Q: The target is a peptidase C39-like domain-containing protein from Peptoniphilus, possibly a single domain of it.

Its sequence is: MEKNRIANLDTYVEKTYPGARLIESSDLELPDFLQRDFQDSHNNCTIASLTRLINYYFKDKDKFEIYDEVFGIAKKNGYFKSIGTLPIMISHIANSYFKKNKIAIRARGIYLGNFYSHVKDEIDNFRPLLMNLGSGYYKNHSLVVSGYSIYRFRGMKLKFLHVYDGWNKSKSYIDYNDLRGFMKLPIFSYNVFSVDILEDL

The starting 80-residue minibinder is: MDYEIFTMILKYKGHTFNLLVARNKEEDTFKIAGLIYTSDKEISDEEFEKILEELKQLKDEILEAIKEAYDKGENEVEIN

A model of the two together, with the target as the first chain:
């Protein structure tokens, strides 16, 4: 896993994989704010990520109102000031918010098999994801996946994620390939958000 | 993929919703990516679920109405 923030994907790719060519990408625009923009920002990466995802669907609602309500739910459901939010509780927190606010979105946690194709399918259906990372620059961090890029390099496909990391203004990127064999478990879990009631729409 | 994402207002049986709509620019096709209840009145969970099931049965009519509103430059659709 890359140990430094990737702020510019094309520059990173030219340096790391000279001659690679972009063959496919998709990118969703989400609200761009920082974790430190909120009061009570201790270990709040999950809460900020949930706020961003909810604000993608609930565009007219104030992010500070979303944050305060999500934080109130999280404090009763697996958030601890010293360690943050337990990954197994994230979907419950999100679903509590969605039911209370009559939002036809349901969250589901995925803890086995983090296939790039699944992420690609979610993004292609205009659904950003919450992802929990266990290594690299984003060790022990929750962020929002908003897109992907695929490059061709020497007969291989190189895979990248587009993210809102909550630490930096503008998007950041993750080199998904981990082809150098450094950290084996860069992705701990992720949450998908689907229109379960209206999936056929 | 070349697309745009925008909101539309859906009115159905006196209820108001915000739709998150995605349009594929190449095919000129539409998807509903999200739906939020936005009426001023309270609604029980049971009534909300009933309305969502009804909207599911009206999917094609809603998508057709979205295209018609989009082509006219309007941001609201109504299904009766």

Where do they meet?

A: The binder's third strand pairs backbone to backbone with a target loop at Lys102 and Ala104. The site also includes target Tyr56, Tyr57, Phe58 and Phe126. All structures and binding outcomes here are computed predictions rather than measurements.

Q: Can the binder substitution Asn18→Gln be regarded as beneficial?

A: Yes, it is predicted to be beneficial. On the second strand, Asn18 only grazes target Asp60, whereas glutamine hydrogen-bonds to it, probably thanks to its longer reach. Binder Glu49 loses its salt bridge to target Arg106, but Gln18 enters the parent sequence, the best design so far, on which each trial builds.

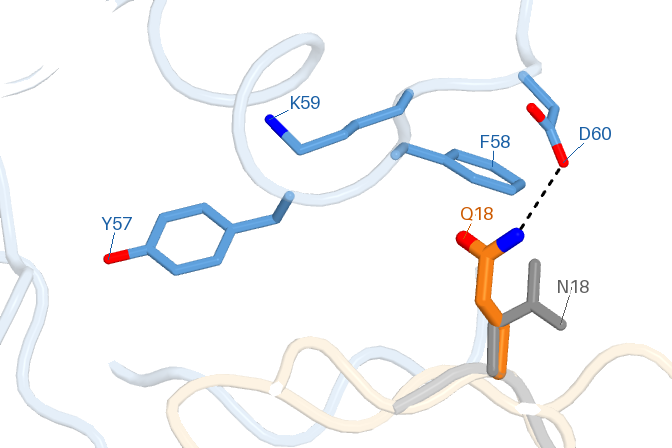
Asn18→Gln near target Asp60, with the old side chain gray, the new one orange and target residues blue. The close-ups each come from a single predicted structure, whose polar contacts are dashed; some don't hold up in repeat predictions, and the text doesn't count them.

Q: What is the outcome of Tyr3→Phe, Gln18→Lys, Phe48→Tyr and Lys56→Tyr together?

A: Greatly impaired binding is predicted. Phenylalanine lacks the hydroxyl with which binder Tyr3 bonds to the backbone of target Asp27, and the Gln18 amide is gone too. The binder cannot be placed reliably, so its new contacts are unknown.

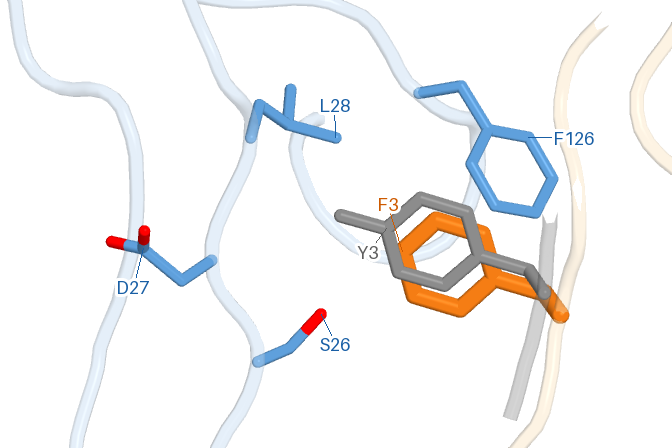
Tyr3→Phe beside target Asp27, Leu28 and Phe126.

Q: Is binding better after Gln18→Ile, Leu35→Ile, Lys56→Asp and Lys59→Glu, or not?

A: No, it is predicted to be far worse. In the parent sequence, these positions meet target Asp60, Ala104, Ile197 and Leu201, respectively. The trial removes a hydrogen-bonding side chain and reverses two charges, but yields no trustworthy structure to show what matters.

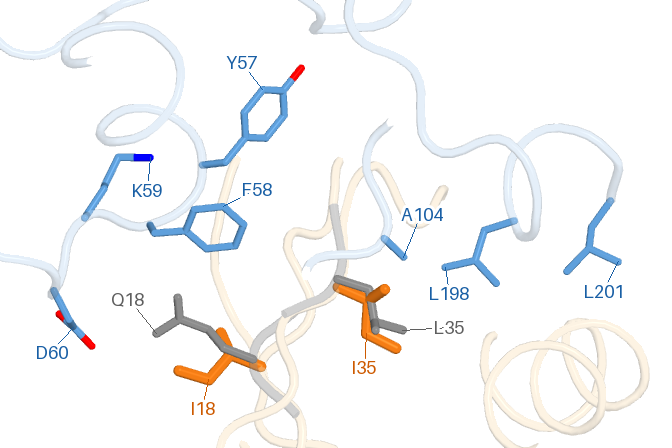
Leu35→Ile and Gln18→Ile, with target Asp60 and Ala104.

Q: Does Ala33→Thr help engage the target?

A: No, it is inconsequential in the prediction. This third-strand alanine brushes target Tyr57, Phe126 and Val195. Threonine rests more fully against Phe126, to no evident benefit, so the parent sequence keeps alanine.

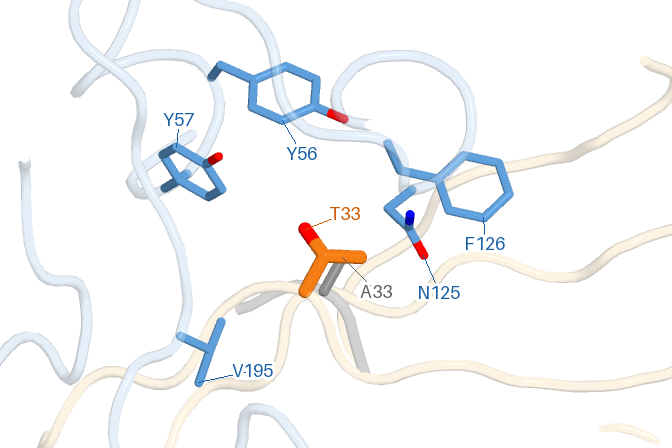
Ala33→Thr among target Tyr57, Phe126 and Val195.

Q: Characterise the binding outcome of Leu20→His.

A: Severely impaired predicted binding. From the second strand, leucine lies against target Tyr56, Tyr57 and Lys59. Histidine keeps only the tyrosines, and binder Gln18 loses its bond to target Asp60. In this setting, the more polar ring seems to give up contacts without compensation.

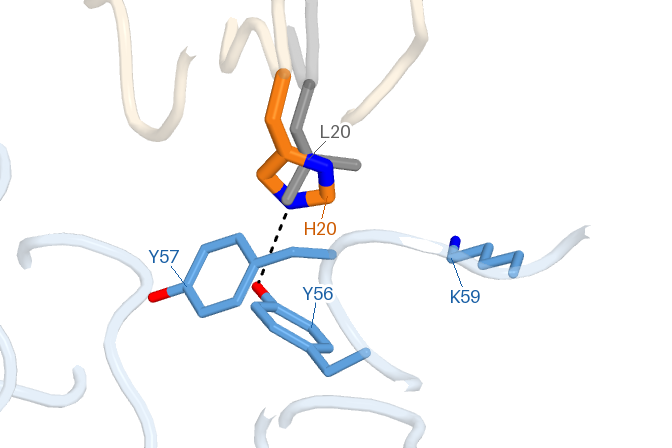
Leu20→His beside target Tyr56, Tyr57 and Lys59.

Q: Is binding better after Asp45→Asn?

A: Better, yes, as modelled. In the binder's helix, aspartate forms salt bridges with target Lys99 and Lys102. Asparagine instead hydrogen-bonds to Lys102, while binder Phe48 gains contact with target Ile103 and binder Ile43 loses its packing against Lys102. Exposed salt bridges often contribute little, so the trade may be cheap. Asn45 joins the parent sequence.

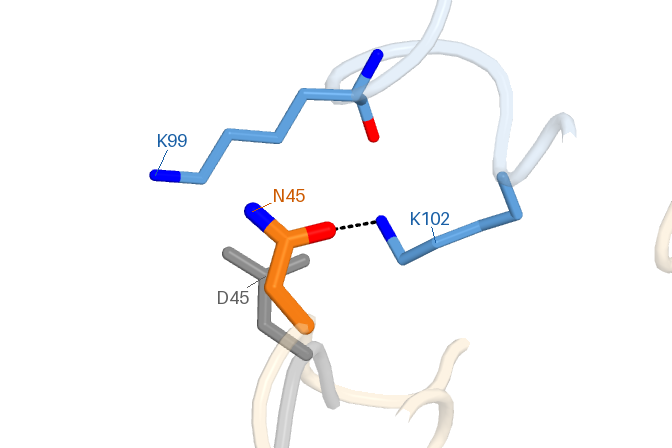
Asp45→Asn with target Lys99 and Lys102.

Q: Can Tyr3→Phe, Ala33→Met, Asn45→Asp and Phe48→Tyr together be considered beneficial?

A: No, they are predicted to be highly detrimental. Binder Met33 meets target Phe126, while Asp45 forms a salt bridge with target Lys102 and Tyr48 bonds to its backbone. However, the hydrogen bonds to target Asp27 and Asp60 vanish, and binder Leu20 leaves target Tyr56 and Lys59. Undoing the gain at position 45 probably contributes, but the other effects cannot be separated.

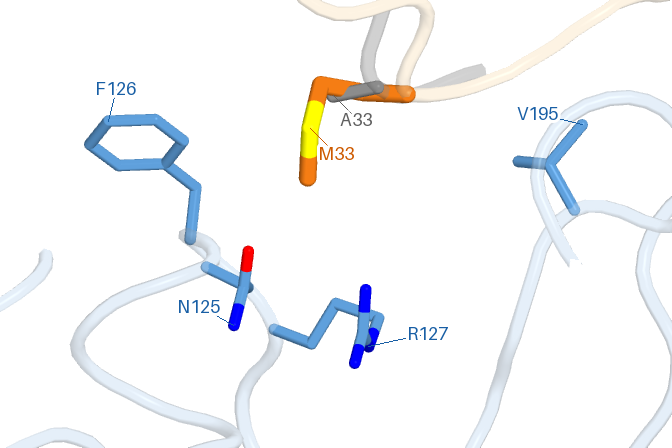
Ala33→Met near target Asn125, Phe126 and Arg127.

Q: How does Leu20→His fare with Asn45 in place?

A: Computed binding is again badly impaired. As before, histidine retains target Tyr56 and Tyr57 but not Lys59, and binder Gln18 loses its hydrogen bond.

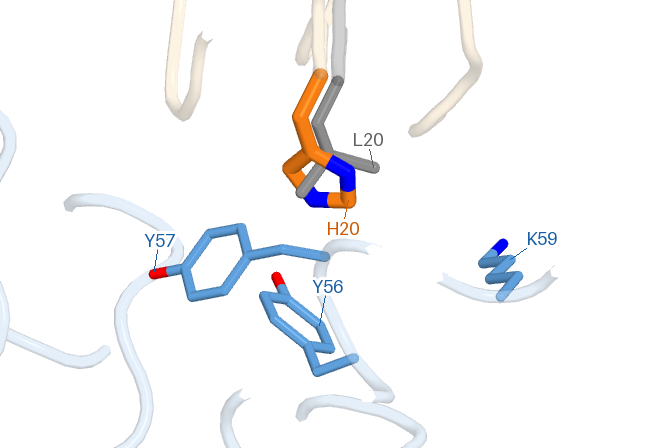
Leu20→His with target Tyr56, Tyr57 and Lys59.

Q: Is binding better after Ile32→Ala, or not?

A: No, it is expected to be much worse. This third-strand isoleucine skims target Leu198 and Leu201. Alanine settles against Leu198, while binder Gln18 loses its bond to target Asp60. These contacts hardly explain so large a drop.

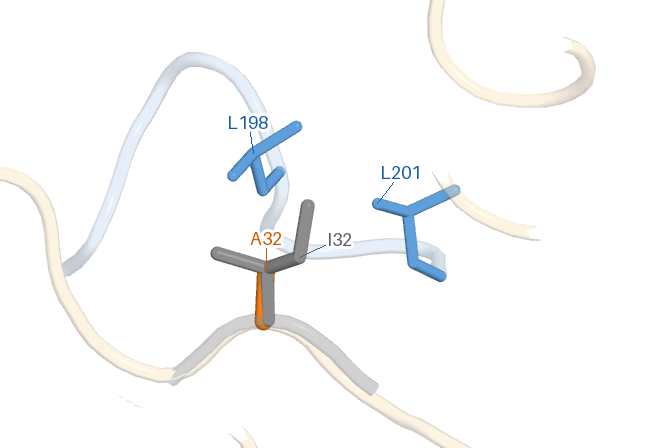
Ile32→Ala near target Leu198 and Leu201.

Q: Is Lys56→Glu beneficial?

A: No, it is detrimental in the prediction. Lysine, in the binder's helix, touches target Ile197 and Asp200. Glutamate keeps only Ile197, plausibly because the aspartate repels its negative charge.

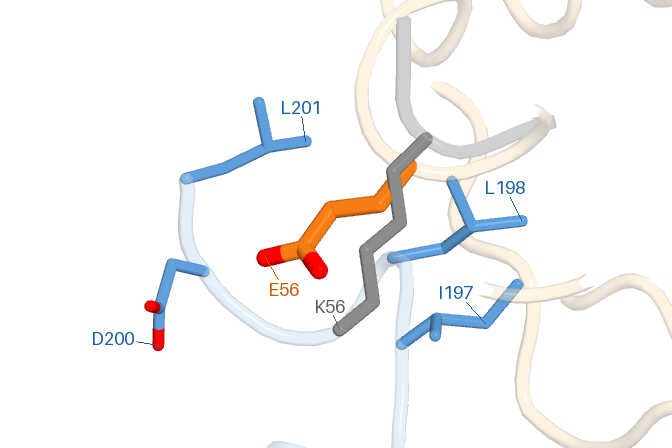
Lys56→Glu beside target Ile197 and Asp200.

Q: Characterise the outcome of Ala22→Leu.

A: Strongly impaired binding, as modelled. Either residue contacts target Phe126 from the second strand, but with leucine, binder Gln18 loses its bond to target Asp60 and binder Leu20 loses target Tyr56 and Lys59. The added bulk may push the strand away.

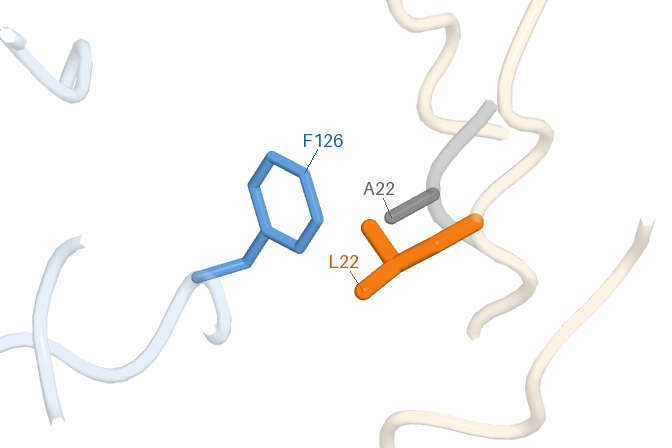
Ala22→Leu beside target Phe126.

Q: Is binding better after Gln18→Tyr?

A: No, the prediction is far worse. The amide that bonds to target Asp60 gives way to a large ring, which may not fit there, though no dependable arrangement emerges to confirm that.

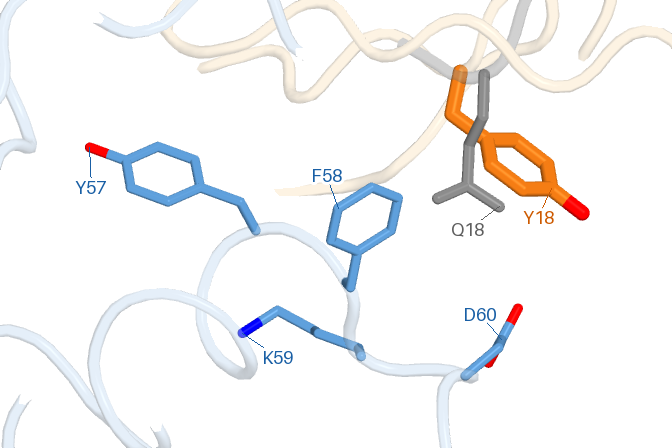
Gln18→Tyr near target Phe58 and Asp60.

Q: Can Leu20→His, Ala33→Thr, Ile36→Met and Leu55→Tyr together be regarded as beneficial?

A: Yes, they are predicted to be beneficial, and all enter the parent sequence. Binder His20 again keeps the target tyrosines without Lys59, but now hydrogen-bonds to the backbone of target Tyr56. On the third strand, Met36 retains isoleucine's contacts with target Phe58 and Ile103 and adds Lys61. Binder Thr33 makes only glancing contacts, and helical Tyr55 makes no lasting ones where leucine grazed target Leu201.

Meanwhile, binder Gln18 loses its bond to target Asp60, and binder Lys31 loses its bond to target Asn125 and its contact with Phe126. Since histidine alone does badly, its companions probably help it settle differently, but none can be credited individually.

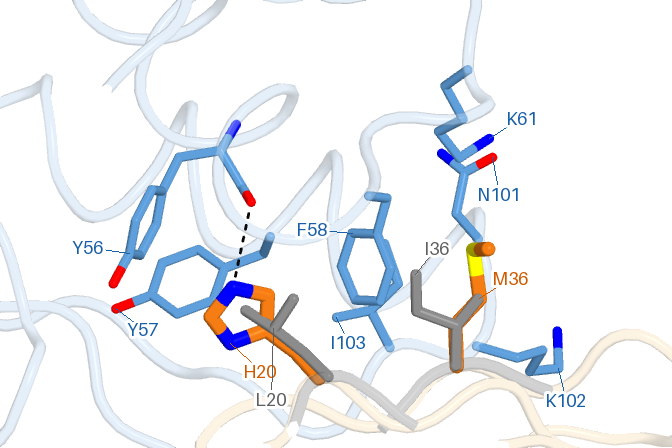
Ile36→Met and Leu20→His with target Tyr56, Tyr57, Phe58, Lys61 and Ile103.

Q: What is the outcome of Gln18→Tyr, Gly34→Ser, Tyr37→Ile and Leu52→Arg?

A: Greatly impaired predicted binding, with no credible placement of the binder. In the parent sequence, Tyr37 pairs with target Lys102, Leu52 rests on target Ala104, and Gln18 and Gly34 lightly touch target Phe58. Tyr18 is already harmful alone in an earlier trial, but the others may contribute.

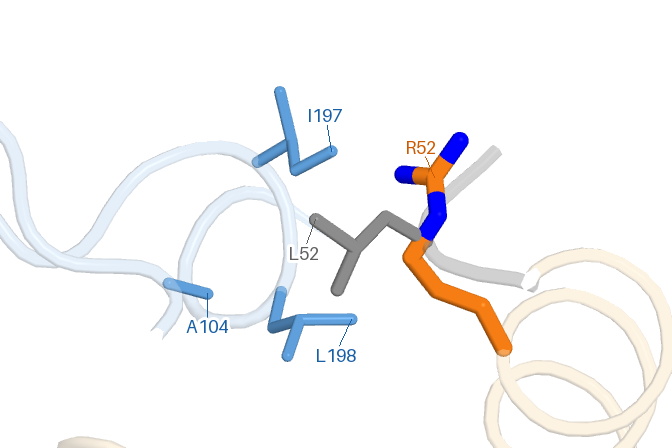
Leu52→Arg near target Ala104, Ile197 and Leu198.

Q: Is binding better after Gly34→Lys, or not?

A: No, it is computed to be far worse. This third-strand glycine sits close to target Phe58, Ile105 and Val195. A long, charged side chain probably cannot fit that hydrophobic spot, although the resulting structure is too uncertain to read.

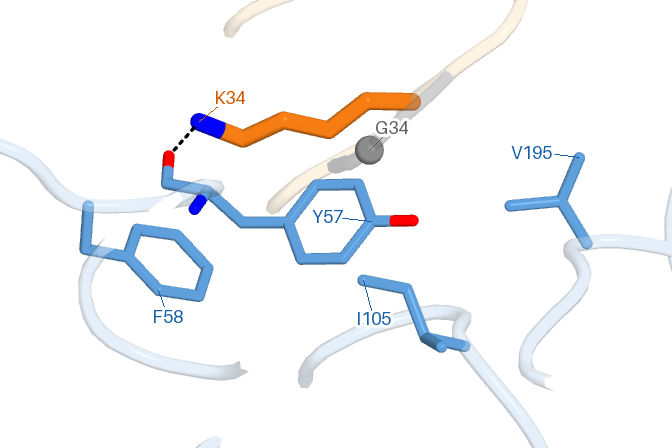
Gly34→Lys among target Phe58, Ile105 and Val195.

Q: Does Met36→Thr benefit engagement of the target?

A: No, it is predicted to be very detrimental. Threonine keeps target Ile103 but loses Phe58 and Lys61. Binder His20 also loses its bond and packing with target Tyr56, though binder Thr33 gains target Tyr57. Methionine's long, flexible side chain may therefore support the histidine's position too.

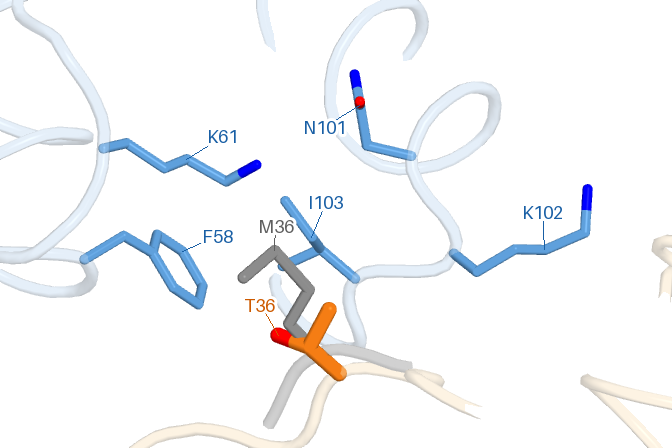
Met36→Thr with target Phe58, Lys61 and Ile103.

Q: Characterise the binding outcome of Gln18→Phe.

A: Sharply impaired binding is expected. Glutamine by now only brushes target Phe58 and Asp60, and phenylalanine holds no stable contact, while binder Lys56 gains a bond to the backbone of target Leu198. The contacts leave the size of the loss unexplained.

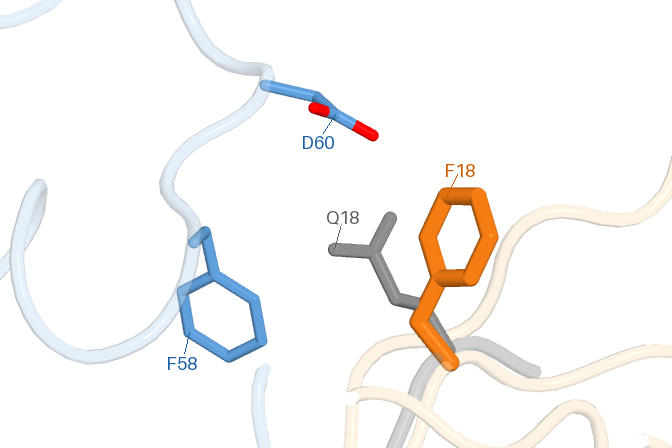
Gln18→Phe near target Phe58 and Asp60.

Q: Which design is best overall?

A: The one carrying Asn18→Gln, Leu20→His, Ala33→Thr, Ile36→Met, Asp45→Asn and Leu55→Tyr. It is predicted to bind far better than the start, with a confidently modelled interface.

Its sequence is: MDYEIFTMILKYKGHTFQLHVARNKEEDTFKITGLMYTSDKEISNEEFEKILEEYKQLKDEILEAIKEAYDKGENEVEIN

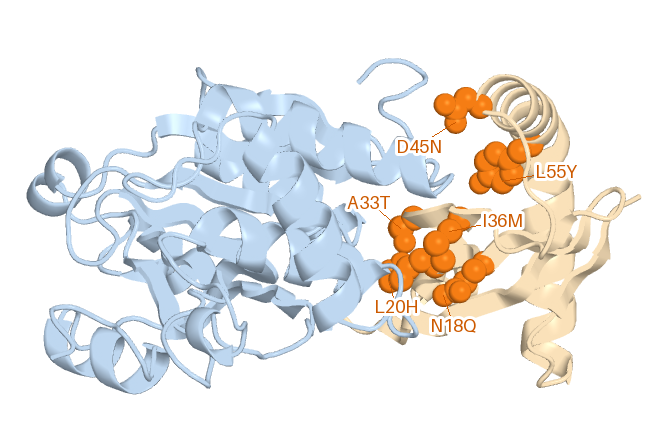
The final complex, with the target pale blue, the binder pale orange and side chains that differ from the start as orange spheres.

Q: What does this target want from a binder?

A: The predictions favor a strand whose Leu35 and Tyr37 pair with the target backbone at Ala104 and Lys102. The binder's helix supports it, with neutral Asn45 bonding to target Lys102, hydrophobic Phe48 and Leu52 covering the same loop, and Glu49 forming a salt bridge with target Arg106. Binder Tyr3 and a small Ala22 meet target Phe126.

Toward target Tyr56, Tyr57 and Phe58, they favor a long hydrophobic side chain at binder position 36, glutamine at 18, and histidine at 20 only with its accompanying substitutions. They argue against aromatic rings at 18, extra bulk at 22, trimming Ile32 to alanine, lysine in place of Gly34, threonine at 36 and negative charge at binder position 56.